# Designing a minibinder against TsaE

The target is tRNA threonylcarbamoyladenosine biosynthesis protein TsaE, from unclassified Candidatus Dependentiae.

Target sequence: MKKIYDNTICGIEENLGENLIDRLYQELKQTAVFALSGPLGAGKTTLVQGLLARAGITDSIQSPTYTYVIPYTAPDGTIFYHFDLYRLNSLEDFVYSGFDEYLFQPGSRALIEWPEIIKPLLTHDTCFIELDYESASSRRISAFCI

Starting binder sequence: MSKKEKEFEELVKELAEELAKHGVELTYDKEEKTISIKKLKEVKLTEKQKRVIRNKRLNIKRHLKKGNIKYAKILAVSLTIAVLAVLR

Here is the predicted structure of the unmutated complex.
């Protein structure tokens, strides 16, 4: 287990701090799954947007709350799967829908919002990123990888 | 055999112990790289359940043959989850 980030970010804006995005993106180049936890509005989707932009993806990024997953292909051929599991009812539904097969594929990365229900599948090659409010205008952001 | 392949075998043993509590036999043939499921109680499986279980077994074998051990481990856990859901 390796902690790669732990800091408070003030003034949550589109640019969550280039140090944060750069640090996390360097890790994403070698880690298959980013699991993003935090309350609604804490910045999970903004973080995904920043990471995908850093990867060279120019698409408009929206959380796939109703479709659970949307793929994006970066210029270098890497496929990023953006998951939003907020509406997922069970780990069994994830598995029987085949979504587990997107995880850990060579040449791909998964960015997962609301990962709690699938944590039993996240046993390696995963960074857990927690975003939480410290005040109305600041966030505590921590990341540790296995 | 690599250390990661030994880790896969240990995981399958743990999953087999869990399924055995429910009367289901999970075995692994390391030469054929095949997981087999026996004594899955005569609960009538839907066609979707049959397809998902079969496809996960086949995908595990395919990834083991390609050396994708980490993914094979995830699919083995997923297979176990799929089987347990049938047994509830």
């Amino acid at each position: 287990m390796k902690k790669i980030y732990d800091n408070t970010i003030c003034g949550i804006e589109e640019n969550l701090g280039e140090n944060l995005i750069d640090r996390l993106y360097q890790e994403l180049k070698q880690t298959a799954v980013f699991a993003l936890s935090g309350p609604l509005g804490a910045g999970k989707t903004t973080l995904v947007q920043g990471l995908l932009a850093r990867a060279g993806i120019t698409d408009s990024i929206q959380s796939p709350t109703y479709t659970y997953v949307i793929p994006y292909t970066a210029p270098d051929g890497t496929i990023f799967y953006h998951f939003d599991l907020y509406r997922l009812n069970s780990l069994e539904d994830f598995v029987y829908s085949g979504f587990d097969e997107y995880l850990f594929q060579p040449g791909s990365r998964a960015l997962i919002e609301w990962p709690e229900i699938i944590k039993p599948l996240l046993t390696h090659d995963t960074c857990f990123i927690e975003l939480d409010y410290e005040s109305a205008s600041s966030r505590r952001i921590s990341a540790f990888c296995i | 055999m690599s250390k990661k392949e030994k880790e896969f075998e240990e995981l399958v043993k743990e999953l087999a112990e869990e399924l055995a509590k429910h009367g289901v036999e999970l075995t692994y043939d390391k030469e054929e790289k095949t997981i087999s499921i026996k004594k899955l109680k005569e609960v009538k499986l839907t066609e979707k359940q049959k397809r998902v279980i079969r496809n996960k077994r086949l995908n595990i074998k395919r990834h083991l043959k390609k050396g994708n051990i980490k993914y094979a481990k995830i699919l083995a856990v997923s297979l176990t989850i799929a089987v347990l859901a049938v047994l509830r």

Every structure here is computed, and every verdict on binding is a prediction drawn from a modeled interface, not a measurement.

## The target's Leu91 and its acidic neighbors

The starting binder serves as the template, the best design so far, on which each mutant is built and against which it is judged. The first edit, I81Y, replaces a helix 3 isoleucine that rests against the target's Leu91 and Glu92. The mutant underperforms in silico. Tyr81 keeps Leu91 but trades Glu92 for Pro120, and its polar hydroxyl may be ill suited to this greasy patch.

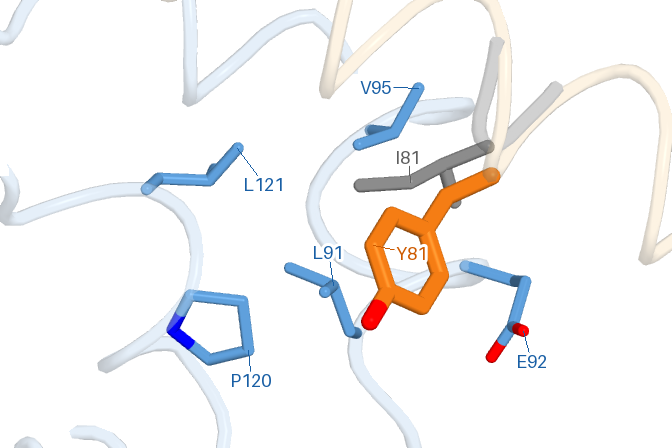
I81Y near the target's Leu91, Glu92 and Pro120, with the old side chain gray, the new one orange and target residues blue. The close-ups each come from a single predicted structure, whose polar contacts are dashed; the discussion ignores those that don't recur across predictions.

K56L changes a helix 2 lysine that touches the target's Val95 and forms salt bridges with Asp100 and Glu101. By the model, this mutant is far less likely to bind. No reliable pose emerges, which suggests that the charge pairing helps hold the binder in place.

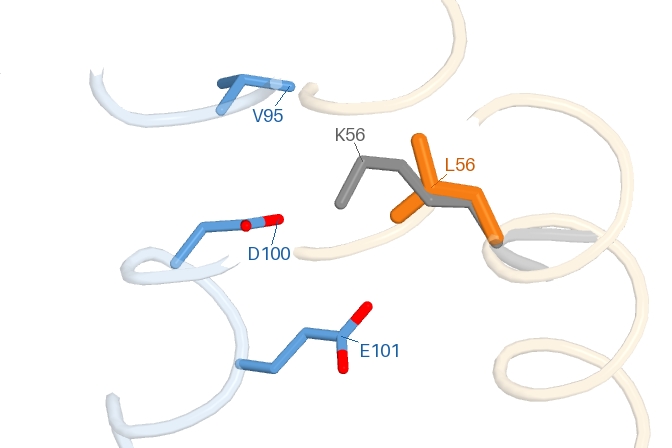
K56L laid onto the template's pose, beside the target's Val95, Asp100 and Glu101.

K56R puts arginine at the same salt-bridging position. It performs about as well in silico, and the template keeps lysine. Arg56 preserves the salt bridges and hydrogen-bonds to the target's Val95 backbone. Positive charge appears to matter more than which residue supplies it.

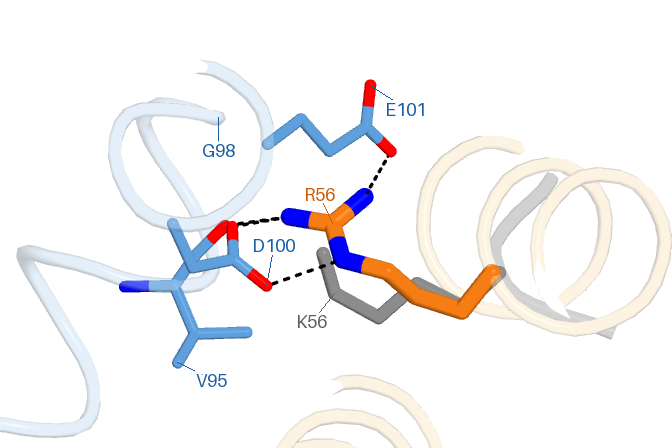
K56R beside the target's Val95, Asp100 and Glu101.

## Around the target's Tyr96, Asp100 and Phe104

Binder Val52, in helix 2, lies against the target's Tyr96, and V52M lengthens it. The model finds binding less likely. Met52 still reaches the ring, but among other shifts, binder Ala82 loses its packing and backbone hydrogen bond with Tyr96. The longer side chain may disturb how the tyrosine sits between the helices.

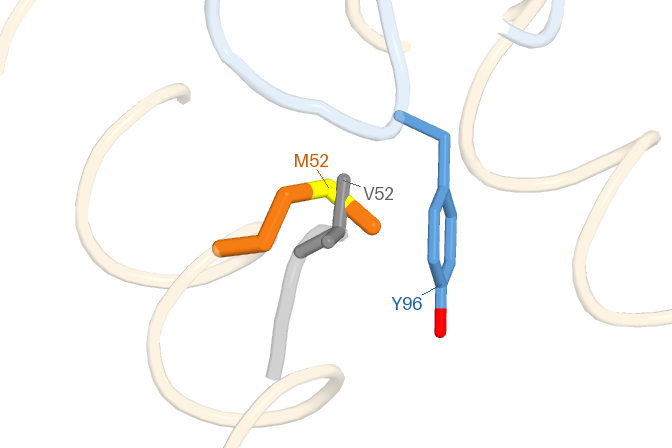
V52M beside the target's Tyr96.

S78G removes a helix 3 side chain that touches the target's Val95 and hydrogen-bonds to Asp100. This mutant outperforms the template by a wide margin in silico and takes its place. Gly78 only grazes those residues, and binder Asn59 loses its hydrogen bond to Glu101. However, binder Leu75 now meets the target's Glu101, and Ile81 meets Val95. Glycine usually costs helix stability, but here it probably lets the helix settle more snugly on the target.

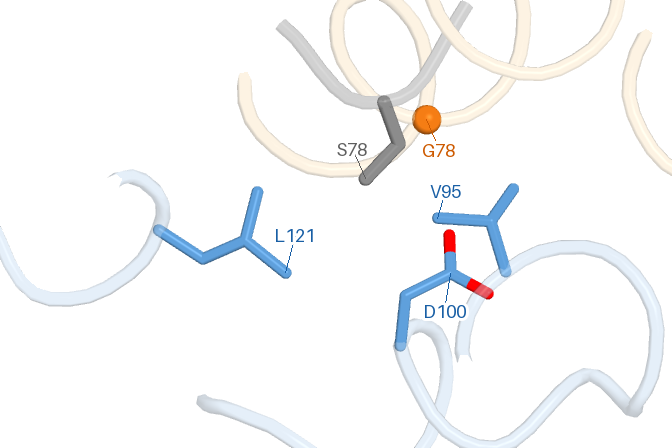
S78G near the target's Val95, Asp100 and Leu121.

V52I adds a single carbon to the valine that contacts the target's Tyr96. Binding becomes much less likely, by the model. Ile52 still touches the ring, yet binder Ala82 loses its backbone hydrogen bond, as it does with methionine. There seems to be little spare room here.

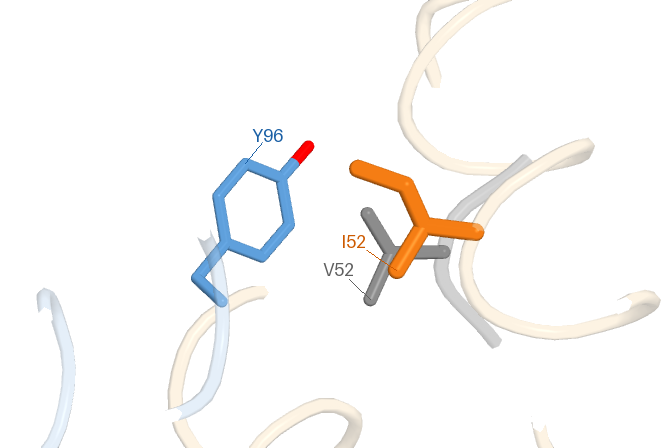
V52I beside the target's Tyr96.

K48E reverses the charge of a helix 2 lysine that now only brushes the target's Tyr96. In silico, the mutant underperforms. Glu48 makes no lasting contact with the target. So small a loss explains little, though added negative charge may be unwelcome near an acidic surface.

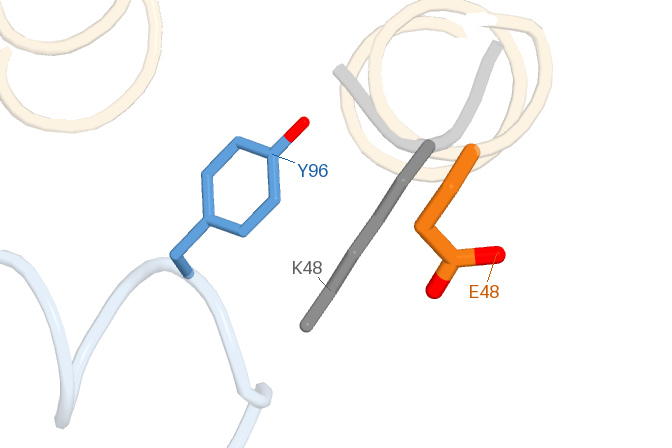
K48E near the target's Tyr96.

I74S shrinks a helix 3 residue that leans on the target's Phe104 and His124. The mutant is more likely to bind, by the model, and becomes the template, now carrying S78G + I74S. Ser74 retains Phe104 and gives up His124, while binder Lys70, Tyr71 and Val77 gain contacts with the target's Asp125, Leu103 and Leu121, respectively. Removing bulk again seems to help the neighbors engage.

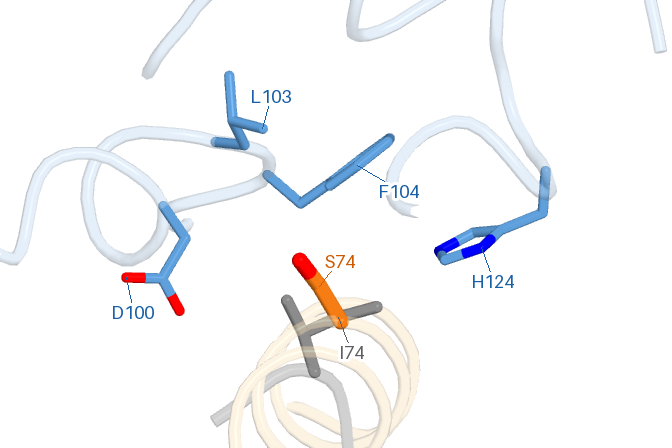
I74S near the target's Leu103, Phe104 and His124.

G78Y places a large ring where glycine skims the target's Val95, Asp100 and Leu121. It underperforms in silico. Tyr78 does pack against Asp100 and Leu121, but binder Lys70 loses its packing with the target's His124 and Asp125, and Tyr71 its packing with Glu101. The ring plausibly props the start of helix 3 away from the target.

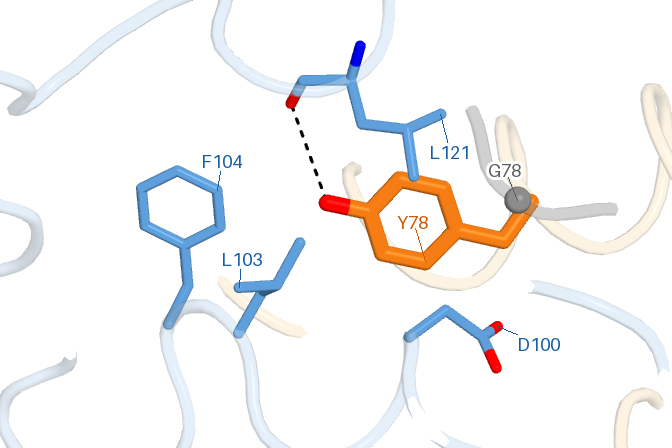
G78Y near the target's Asp100, Phe104 and Leu121.

## The rim near the target's Tyr96 and Pro106

Binder Ile53, in helix 2, makes only glancing contact with the target's Tyr96, and I53E turns it acidic. The model rates this mutant less likely to bind. Glu53 is just as marginal a partner for the ring, so the contacts do not explain the decline.

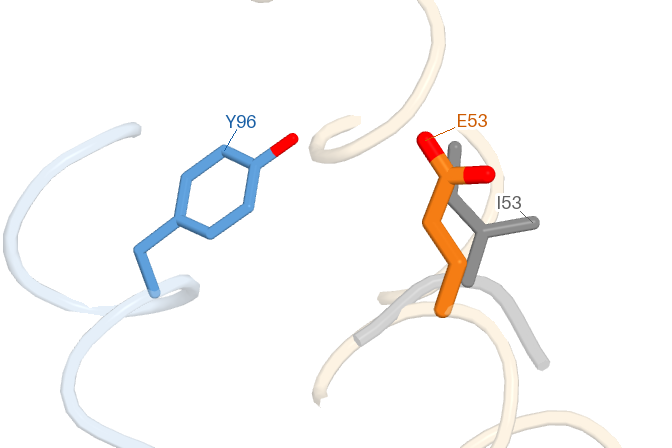
I53E near the target's Tyr96.

N68Q extends a binder loop residue that touches the target's Pro106. Performance in silico is essentially unchanged, and the edit is not kept. Gln68 meets the same proline, so either amide seems to serve, although binder Tyr71 slips off the target's Leu103.

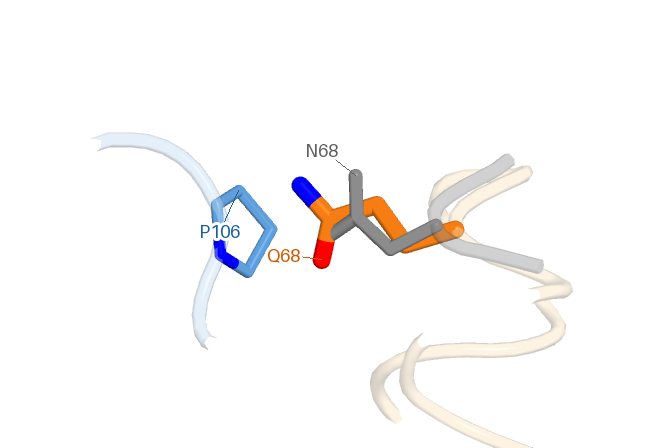
N68Q beside the target's Pro106.

I53Y puts an aromatic residue in place of the isoleucine at the fringe of the target's Tyr96. The result underperforms in silico. Tyr53 gains a hydrogen bond to Tyr96, while binder Arg88 loses its salt bridge to the target's Glu92. Since glutamate also does worse, isoleucine may be helping to support the binder's own fold.

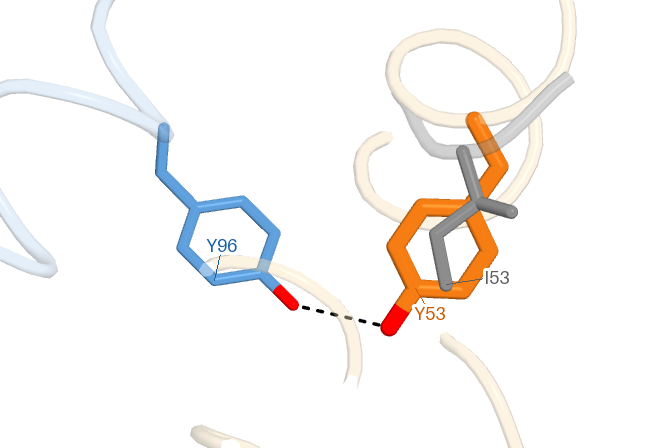
I53Y beside the target's Tyr96.

## The target's loop and the surface from Leu91 to Tyr96

Y71F removes the hydroxyl from a helix 3 tyrosine that hydrogen-bonds to the target's Glu101 backbone and nestles against Glu101, Leu103, Phe104, Gln105 and Pro106. By the model, binding is about as likely as before, so tyrosine stays. Phe71 keeps all the packing without the hydrogen bond, implying that the ring does most of the work.

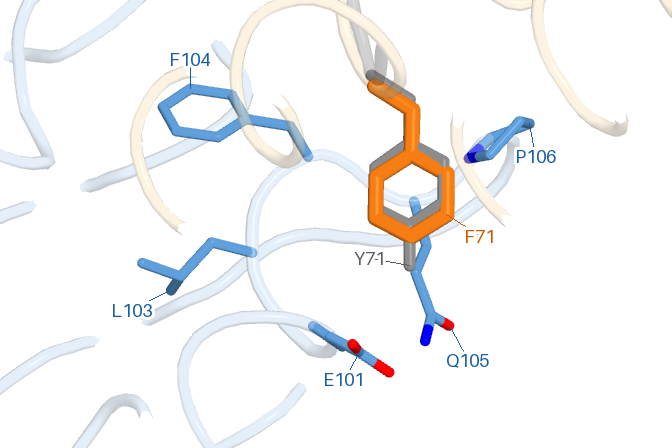
Y71F against the target's Glu101 and the loop from Leu103 to Pro106.

I81F changes the isoleucine that now contacts the target's Leu91, Val95 and Leu121. The mutant runs level with the template in silico and is not adopted. Phe81 keeps the leucines and exchanges Val95 for Pro120. A nonpolar ring therefore seems acceptable, consistent with the hydroxyl being tyrosine's drawback, though that mutant had a different template.

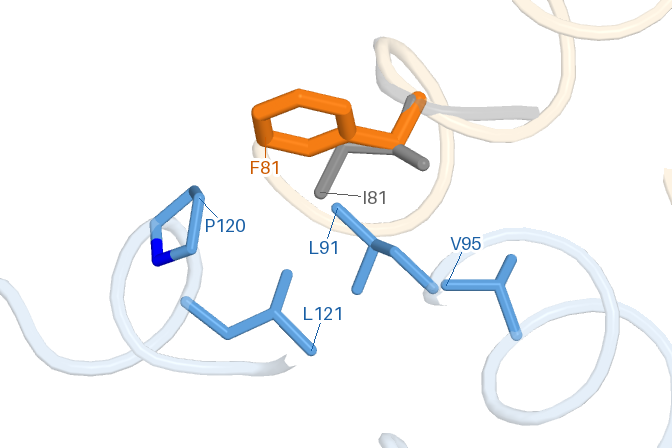
I81F among the target's Leu91, Val95, Pro120 and Leu121.

Binder Gln49, in helix 2, sits against the target's Tyr96, and Q49E gives it a negative charge. The predicted likelihood of binding hardly moves, and glutamine remains. Glu49 packs on the same ring, presumably because its shape is so similar. Acidic residues are thus not penalized everywhere along this helix.

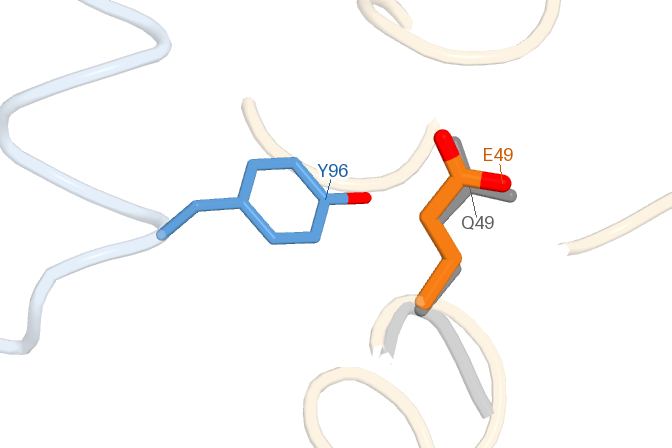
Q49E beside the target's Tyr96.

A82S adds a hydroxyl to a helix 3 alanine that packs against the target's Tyr96 and hydrogen-bonds to it through the binder's backbone. This mutant underperforms severely in silico. Ser82 keeps the hydrogen bond but loses the packing, suggesting that the small nonpolar contact matters in its own right.

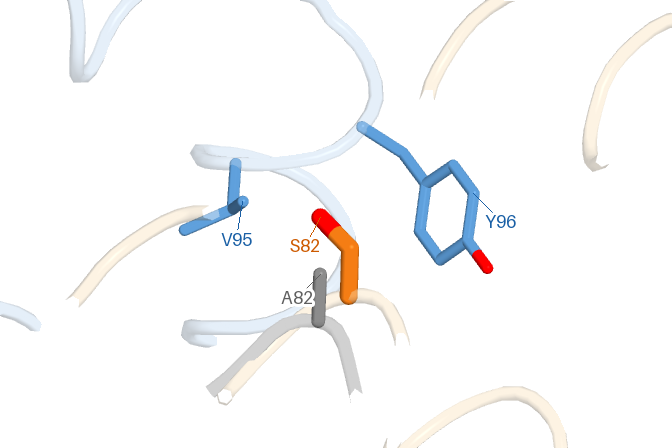
A82S near the target's Val95 and Tyr96.

A82W replaces the same alanine, next to the target's Tyr96, with the largest side chain. By the model, it is much less likely to bind. Trp82 touches Val95 and Tyr96, but the backbone hydrogen bond disappears. Binder Gln49 and Val52 also lose Tyr96, and Lys56 loses its salt bridge to the target's Asp100. The indole probably wedges helix 2 away from the target.

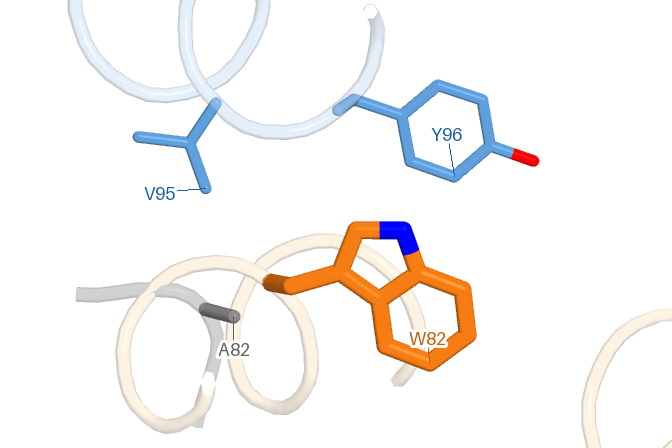
A82W near the target's Val95 and Tyr96.

I81K brings a charge to the position facing the target's Leu91, Val95 and Leu121. In silico, the mutant falls far below the template. Lys81 retains only Leu91, and binder Val77 and Tyr71 lose the target's Leu121 and Leu103. Placing a charge among nonpolar side chains is a likely cause.

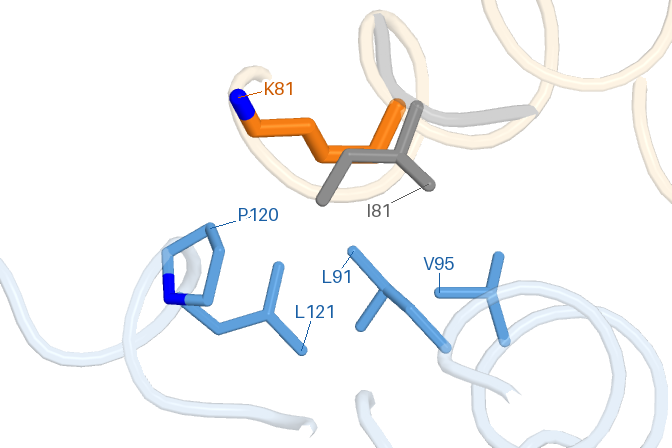
I81K among the target's Leu91, Val95, Pro120 and Leu121.

## What the target asks of a binder

The best design overall is S78G + I74S. Its interface is predicted with confidence, and by the model it is far more likely to bind than the starting binder.

Its sequence: MSKKEKEFEELVKELAEELAKHGVELTYDKEEKTISIKKLKEVKLTEKQKRVIRNKRLNIKRHLKKGNIKYAKSLAVGLTIAVLAVLR

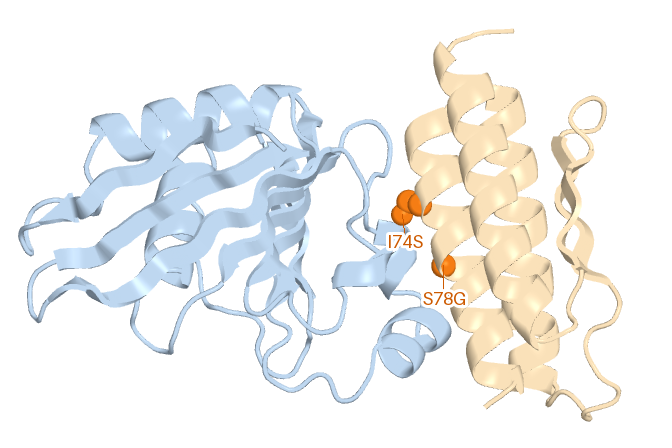
The whole complex, with the target pale blue, the binder pale orange and the side chains that differ from the start as orange spheres.

The predictions favor a positive charge at binder position 56, either lysine or arginine, to pair with the target's Asp100 and Glu101. Around the target's Tyr96, they favor a close fit from Val52 and the small, nonpolar Ala82. Position 81 suits a hydrophobic residue, isoleucine or phenylalanine, against the target's Leu91 and Leu121. An aromatic ring at 71, with or without a hydroxyl, covers the target's loop from Leu103 to Pro106.

Between these anchors, the model prefers little bulk: serine at 74 and glycine at 78, which appear to let helix 3 engage along its length. Binder Lys70 and Arg88 form flanking salt bridges with the target's Asp125 and Glu92, though neither is tested directly. Positions 49 and 68 tolerate conservative edits.

The predictions argue against removing the charge at 56, enlarging 52, putting a large ring at 78 or 82, and introducing polar or charged groups at 81 or 82. They also favor keeping Lys48 and Ile53, even though both barely reach the target.